# Antibody Fv mutations against an Rrf2 family regulator

The target was an Rrf2 family transcriptional regulator from Planctomycetia.

Target sequence: MTPYGKTAQTAIAAISRLAEMYDPVKRVKLNSAEIAENRKMPQPVVAKVLTILSQAGLVNGSPGPGGGYWLARNPEMVTLYDVVSLFERQEENVSCPFGPHYCGTGPHCPMHFDLLKVREQMISFLRGCSLARFVGWKPGQPATDSHSTRQLPILPMI

Starting Fv, numbered sequentially along each chain: VH: EVQLLESGGGLVQPGGSLRLSCAASGFSFRASEMGWVRQAPGKGLEWVSSISGSGLRIYYADSVKGRFTISRDNSKNTLYLQMNSLRAEDTAVYYCAKITYLGGGPNFDYWGQGTLVTVSS VL: DIQMTQSPSSLSASVGDRVTITCRASQYIELSLNWYQQKPGKAPKLLIYSLDNLQSGVPSRFSGSGSGTDFTLTISSLQPEDFATYYCQQTKNDIATFGQGTKVEIK

In silico complex, binder last:
């Protein structure tokens, strides 16, 4: 469960793929189809987020044969929060485990402030985590290194 | 150890300009959000401006919008505040501050010693 | 614009007293409230972030509480080194706004 919606998730997936291929000397270009295949996401959605990232100056793109996208900025300078904030009007979402009618328009549930603290920790992570963590990352590297990040397990609630 | 050192303050006439600098060390400057906070003599703290590591997110207080410009040079670990069209009410000690998000919102957890700007004819 | 109003503007207290300082936000800011201490001639120091979390090195006599729009800094037993001006700061929406400050004087 994340403090951002599906579009922002797609944008992180796309730009992190470009960060994995980042080389300060050799420009590696990827088109939206290549990114979508690697991330197992629909190409039209990936193409949409890449356009928004390009308009924001986070990626560059070139059209035509041999075209594609690449990072416009040093990945150390770009946080996951920089990416998420382009798509987030939507901090509306403290996700309530009892469903939206408890924390939607009704009174706060008993866990409301605890859930706000959890959301704050997740946002703090996004603001402290740069795209540099993806540079040169390959599957199978240890996750306990302070410079490494692995996807956390997704656990259902009862 | 986090260190922040402001410079560039001084006496200037109304309508004049100054550029403040803040030299940073002891942390990853380019990954950190930075801000300026000022304090008029005998008065409280007033946030002035903030800038993200990438420069993508820049914010200004309404009192300075259009006159002040925050910028950074990540290769020199230096934060800047360009102050134009200065007014007497801009007289203050200007602090450079490092921003962290330990609780998810911006915290000014490290501050420089400040540099005094005096706007007077 | 979120406005922060502190009260009182100043107070005097004796060593060992329990001191409370209040801060009111003009709109709901959830947990997004910090407290700072500033001693004369010094830069401010972060005391409490995100409502009730003590910054490293801050004595446990300091605590923060509140909800939504009404917030309190408490010093459970005032010490001579606690003579300072205290500021609240809202952090909602990445725009920082400070309260006007509360000066604490020790007799």
């Amino acid at each position: 469960m994340t403090p951002y919606g599906k579009t922002a998730q797609t944008a992180i997936a796309a730009i992190s793929r470009l960060a994995e291929m980042y080389d300060p000397v050799k420009r590696v270009k990827l088109n939206s189809a290549e990114i979508a295949e690697n991330r197992k996401m629909p190409q039209p959605v990936v193409a949409k987020v890449l356009t928004i990232l390009s308009q924001a100056g986070l990626v560059n793109g070139s059209p035509g044969p041999g075209g594609g996208y690449w990072l416009a900025r040093n990945p150390e300078m770009v946080t996951l929060y920089d990416v998420v904030s382009l798509f987030e009007r939507q901090e509306e979402n403290v996700s309530c485990p009892f469903g939206p009618h408890y924390c939607g328009t009704g009174p706060h549930c008993p866990m409301h402030f605890d859930l706000l603290k959890v959301r704050e920790q997740m946002i703090s992570f996004l603001r402290g985590c740069s795209l540099a963590r993806f540079v040169g990352w390959k599957p199978g590297q240890p996750a306990t290194d302070s410079h490494s990040t692995r996807q956390l397990p997704i656990l259902p609630m009862i | 150890e986090v260190q922040l050192l402001e410079s560039g303050g001084g006496l200037v006439q109304p309508g004049g300009s100054l550029r403040l600098s803040c030299a940073a060390s002891g942390f990853s400057f380019r990954a950190s959000e930075m801000g300026w906070v000022r304090q008029a003599p005998g008065k409280g703290l007033e946030w002035v401006s903030s800038i993200s590591g990438s420069g993508l997110r820049i914010y200004y207080a309404d009192s300075v919008k259009g006159r002040f410009t925050i910028s950074r040079d990540n290769s020199k670990n230096t934060l800047y505040l360009q102050m134009n069209s200065l007014r007497a009410e801009d007289t203050a000690v200007y602090y450079c501050a490092k921003i962290t998000y330990l609780g998810g919102g911006p915290n000014f957890d490290y501050w420089g010693q400040g540099t005094l700007v005096t706007v007077s004819s | 614009d979120i406005q922060m109003t502190q009260s009182p503007s100043s107070l005097s207290a004796s060593v060992g007293d329990r001191v409370t300082i209040t801060c009111r936000a003009s709109q709901y800011i959830e947990l997004s409230l910090n407290w700072y201490q500033q001693k004369p001639g010094k830069a401010p120091k972060l005391l409490i972030y995100s409502l009730d979390n003590l910054q490293s090195g801050v004595p446990s006599r300091f605590s923060g509480s509140g909800s939504g729009t009404d917030f309190t800094l408490t010093i459970s037993s005032l010490q001579p080194e606690d003579f300072a001006t205290y500021y609240c700061q809202q952090t909602k929406n990445d725009i920082a706004t400070f309260g006007q400050g509360t000066k604490v004087e020790i007799k």

All structures were computed, and each effect came from comparing predicted interfaces, not from measurement.

## Heavy Y101L

The heavy Y101L mutant was predicted to bind better than the starting Fv and became the working design. In CDR-H3, Tyr101 had hydrogen-bonded to target Arg127 and rested against it. Leucine gave up that bond but kept the packing and a backbone hydrogen bond to target Ser124, and also reached Gly128. Heavy Gly103 gained a backbone bond to target Ser124, while some packing elsewhere was lost. Close nonpolar fit may have mattered more here than the hydroxyl.

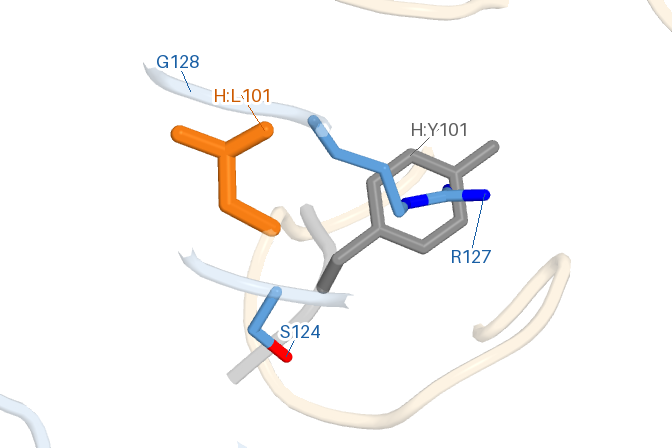
Heavy Y101L, with the old side chain gray, the new one orange, and target Ser124, Arg127 and Gly128 blue. Only one of the repeated predictions is pictured each time, with dashes for its possible hydrogen bonds; the description keeps to bonds found in a majority of the models.

## Heavy G103A + light D94T

Bearing heavy G103A + light D94T, the binder was predicted to bind far less strongly, and the pair was dropped. Heavy Gly103 had bonded to target Ser124, while light Asp94 in CDR-L3 had formed a hydrogen bond with target Tyr81 and a salt bridge with Arg127. The mutant could not be placed reliably on the target. Losing either the acid's charge or glycine's flexibility could have been responsible.

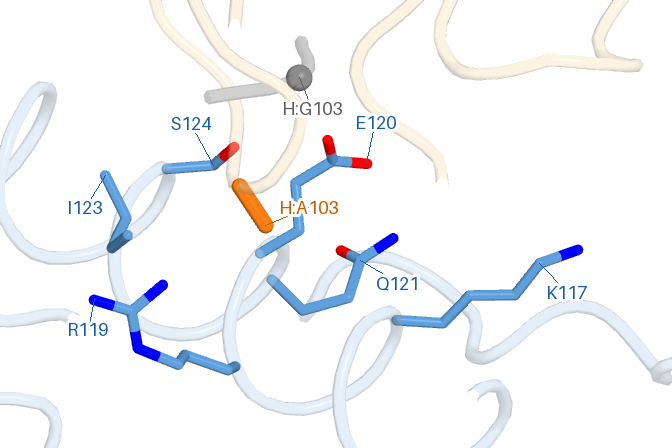
Heavy G103A laid onto the earlier design's pose, near target Glu120, Gln121 and Ser124.

## Light L31I

The light L31I mutant was expected to bind about as well as the working design and was not kept. In CDR-L1, Leu31 had lain against target Leu116 and Lys117. Isoleucine held both and added Glu120, and light Tyr28 gained a hydrogen bond to target His108. Either aliphatic shape seemed adequate.

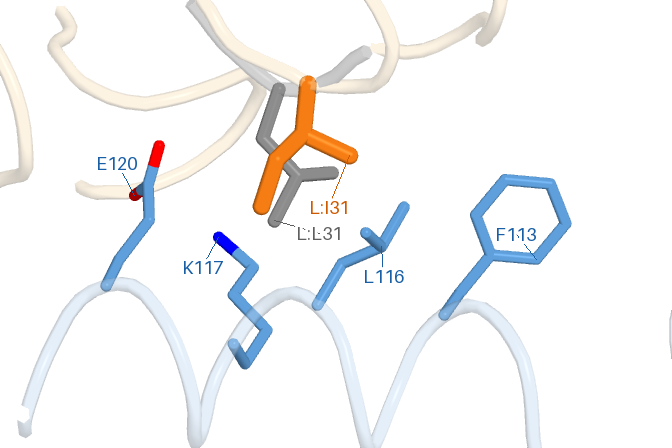
Light L31I beside target Phe113, Leu116, Lys117 and Glu120.

## Heavy G103P

The binder bearing heavy G103P fell far below the working design in the prediction and was discarded. No dependable binding arrangement emerged. Proline restricts the backbone and lacks an amide hydrogen, so in this design it may have disturbed the loop shape that let Gly103 bond to target Ser124.

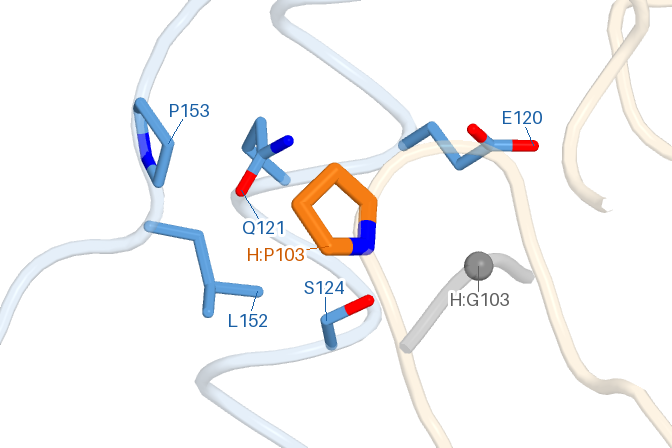
Heavy G103P laid onto the earlier design's pose, near target Glu120, Gln121 and Ser124.

## Heavy E33Y

With heavy E33Y, predicted binding was far worse, so glutamate stayed. Glu33 in CDR-H1 had formed a salt bridge with target Arg127, which a neutral, bulkier tyrosine could not reproduce. That loss was a plausible cause, although the mutant's placement was too uncertain to show new contacts.

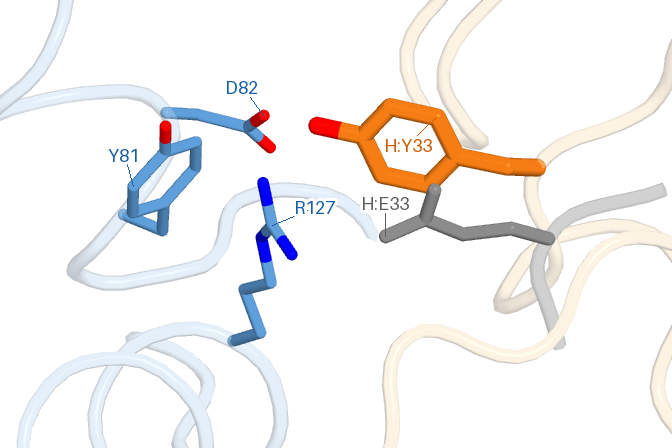
Heavy E33Y with target Tyr81, Asp82 and Arg127.

## Light Y28D + L31I

Carrying light Y28D + L31I, the binder had essentially unchanged predicted strength, and neither mutation was retained. Tyr28 in CDR-L1 had touched target His108 and hydrogen-bonded to His112, whereas aspartate found no lasting partner. Light Ile31 again reached target Glu120, and heavy Arg57 picked up target Ser85. Since L31I alone had been neutral, the tyrosine's contacts appeared dispensable.

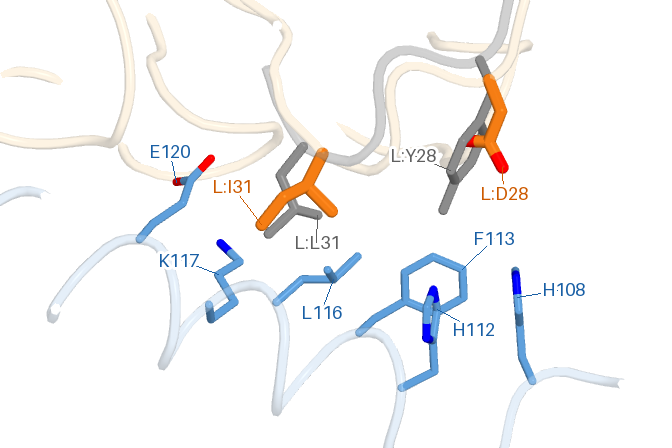
Light Y28D + L31I with target His108, His112, Leu116, Lys117 and Glu120.

## Heavy G104I

The heavy G104I mutant was predicted to bind about as avidly as the working design, which stayed unchanged. Gly104 in CDR-H3 had only grazed target Glu120, Ile123 and Arg127. Isoleucine settled against Glu120 and Ile123, so there was room for a side chain but no evident reward for filling it.

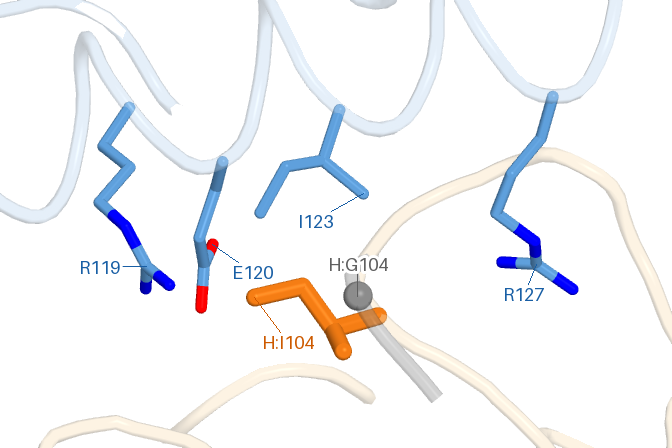
Heavy G104I near target Glu120, Ile123 and Arg127.

## Heavy A31S + L56F

The binder bearing heavy A31S + L56F outperformed the working design in the prediction and replaced it. In CDR-H2, Leu56 had contacted target Leu58, Arg73 and Asp82, and phenylalanine extended that patch to Ala56 and Leu86. Heavy Ser54 traded its hydrogen bond with target Asp82 for one to the Met77 backbone, and also packed against that residue.

Heavy position 31 in CDR-H1 made no stable contact before or after. The larger ring covering a partly hydrophobic surface was therefore the likelier cause, but neither mutation was tested alone.

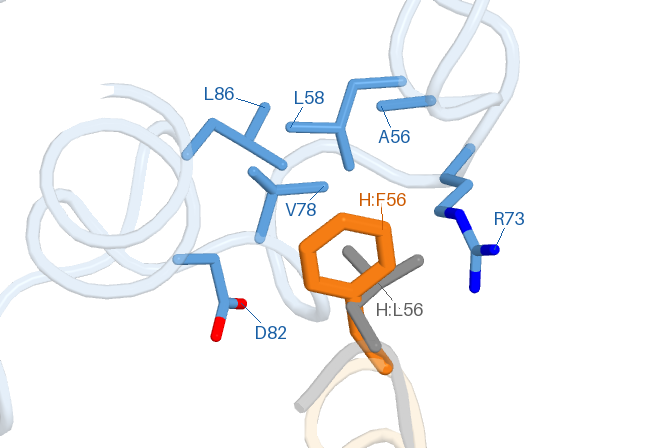
Heavy L56F among target Ala56, Leu58, Arg73, Asp82 and Leu86.

## Heavy G53R

For heavy G53R, the prediction was better binding, and the mutation was carried forward. Gly53 in CDR-H2 had scarcely reached target Met77. Arginine lay along target Met77 and Thr79 and hydrogen-bonded to the backbone of Glu76. Its long stem and polar tip probably suited this spot, though it formed no salt bridge.

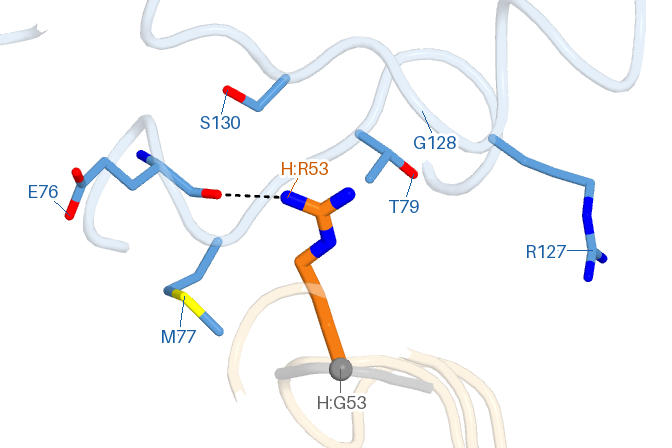
Heavy G53R beside target Glu76, Met77 and Thr79.

## Heavy E33S + R53E

Bearing heavy E33S + R53E, the binder was computed to bind much less strongly, and both mutations were rejected. No trustworthy model of the complex resulted. Serine removed the charge that had paired with target Arg127, while glutamate replaced a hydrogen-bond donor with a negative charge near target Glu76. Either change could have done the damage.

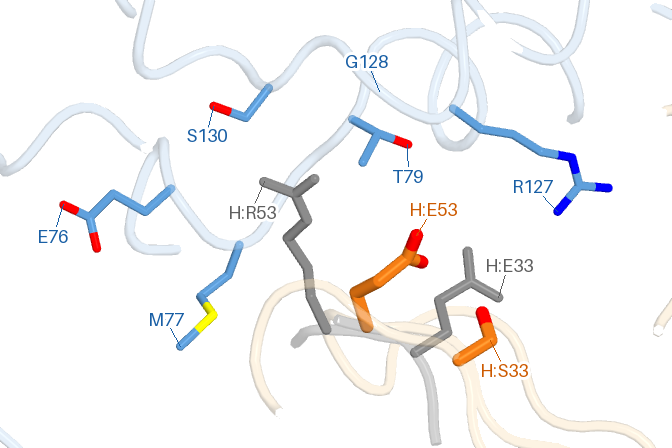
Heavy E33S + R53E with target Glu76, Met77, Thr79 and Arg127.

## Heavy E33W

The heavy E33W mutant was expected to bind far less avidly than the working design and was set aside. Tryptophan lost the salt bridge to target Arg127 and made no consistent contact in return. Heavy Arg53, Ser54 and Phe56 also lost some of their hold, despite gains elsewhere. Every mutant lacking heavy Glu33 had now fared badly, which pointed to the charge pair as an anchor.

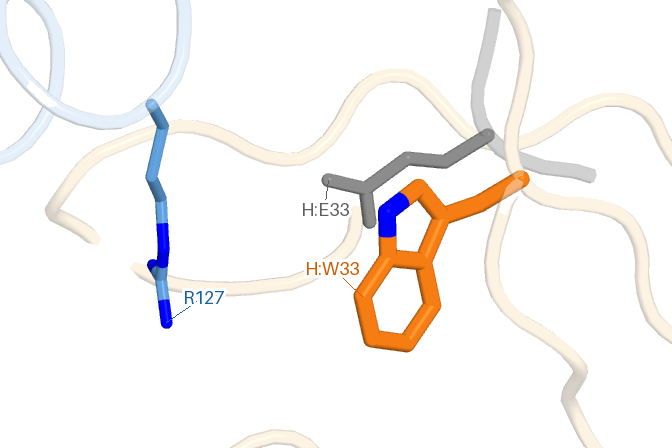
Heavy E33W and target Arg127.

## Heavy G103H

The binder bearing heavy G103H performed like the working design in the prediction and was not adopted. By this stage Gly103 only brushed target Glu120, Ser124 and Arg127, without its earlier hydrogen bond. Histidine rested against target Glu120 and Gln121, suggesting that glycine was not essential in this background.

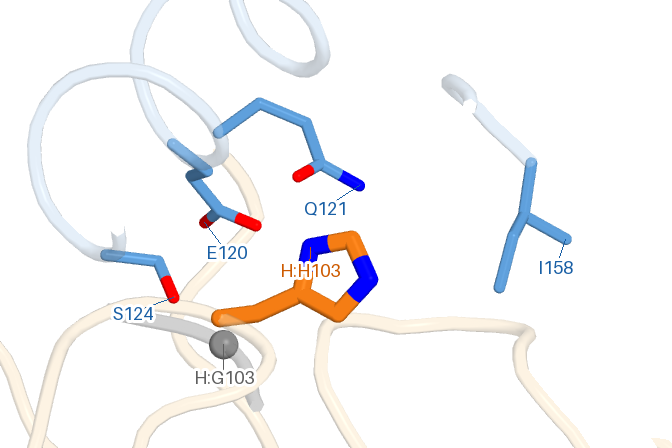
Heavy G103H near target Glu120, Gln121 and Ser124.

## Heavy R30S

With heavy R30S, modelled binding was about the same, and arginine stayed. Arg30 in CDR-H1 had formed a salt bridge with target Glu76, while serine merely skimmed Met77. Unlike the bridge from heavy Glu33, this one seemed to contribute little.

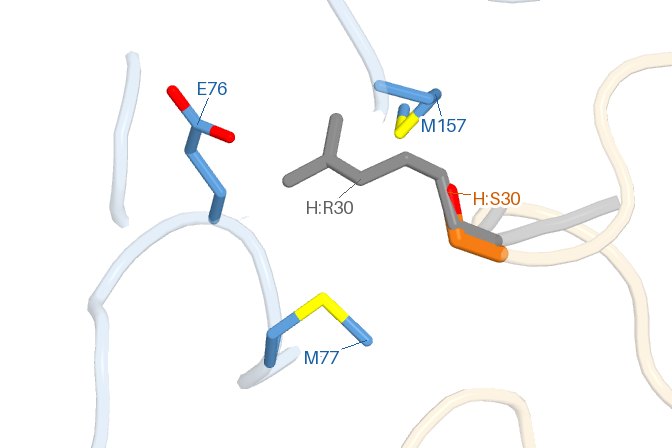
Heavy R30S beside target Glu76 and Met77.

## Heavy R53G + F56L

Carrying the reversions heavy R53G + F56L, the binder was predicted to bind less strongly, so Arg53 and Phe56 remained. Glycine gave up the bond to target Glu76 and the packing along Met77 and Thr79, and leucine contacted only target Leu58 and Arg73. Heavy Ser54 switched back to target Asp82. The result supported the larger side chains as a pair without separating their contributions.

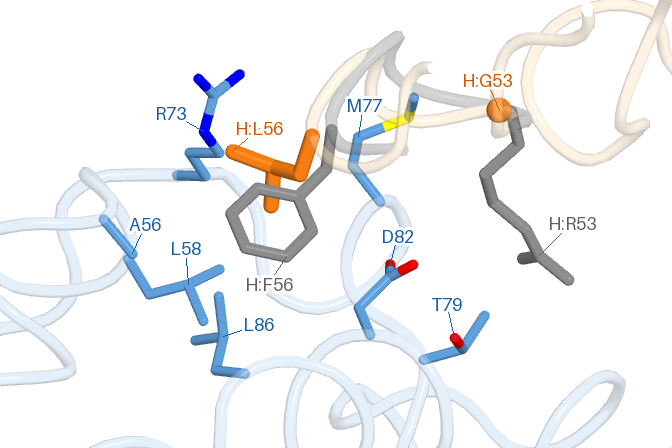
Heavy R53G + F56L with target Ala56, Leu58, Arg73, Met77, Thr79 and Leu86.

## Heavy G103P + light S32K

The heavy G103P + light S32K mutant was predicted to bind more avidly than the working design, and both mutations were kept. Light Ser32 in CDR-L1 had lacked a steady partner, but lysine packed against target Glu120 and formed a salt bridge with it. Heavy Pro103 turned glycine's glancing contacts into packing against target Glu120, Gln121 and Ser124. Light Ser50 lost its hydrogen bond to target Glu120, and light Glu30 came close to that like-charged residue.

Proline alone had been very damaging, but that was before heavy A31S, L56F and G53R. Either the lysine or the changed background may have accommodated it. Lysine was never tried alone, so the credit could not be divided.

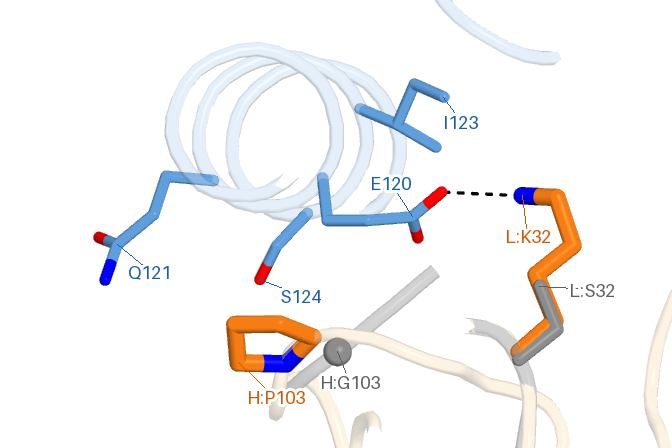
Heavy G103P + light S32K with target Glu120, Gln121, Ile123 and Ser124.

## Heavy A31S + G53R + L56F + Y101L + G103P + light S32K

This combination was the best overall, with a confidently modelled interface and far better predicted binding than the starting Fv.

Final design: VH: EVQLLESGGGLVQPGGSLRLSCAASGFSFRSSEMGWVRQAPGKGLEWVSSISRSGFRIYYADSVKGRFTISRDNSKNTLYLQMNSLRAEDTAVYYCAKITLLPGGPNFDYWGQGTLVTVSS VL: DIQMTQSPSSLSASVGDRVTITCRASQYIELKLNWYQQKPGKAPKLLIYSLDNLQSGVPSRFSGSGSGTDFTLTISSLQPEDFATYYCQQTKNDIATFGQGTKVEIK

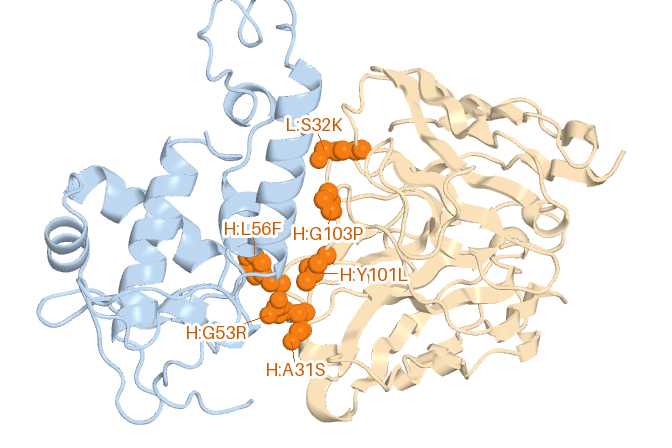
The final complex, with the target pale blue, the binder pale orange and side chains that differ from the start as orange spheres.

## What the predictions favored

The clearest preference was for negative charge facing target Arg127. Heavy Glu33 supplied it along with light Asp94, whose own contribution was never isolated. Leucine was preferred to tyrosine at heavy 101, against target Arg127 and Gly128.

In CDR-H2, the predictions favored a long hydrogen-bond donor at heavy 53, reaching target Glu76, Met77 and Thr79, and probably an aromatic ring at heavy 56, over target Ala56, Leu58 and Leu86. Around target Glu120, they favored lysine at light 32 together with proline at heavy 103.

Heavy 30 and 104 and light 28 and 31 tolerated the replacements tried, without gain. The predictions argued against replacing heavy Glu33, shrinking heavy 53 and 56 together, or introducing heavy Pro103 without the mutations that accompanied it.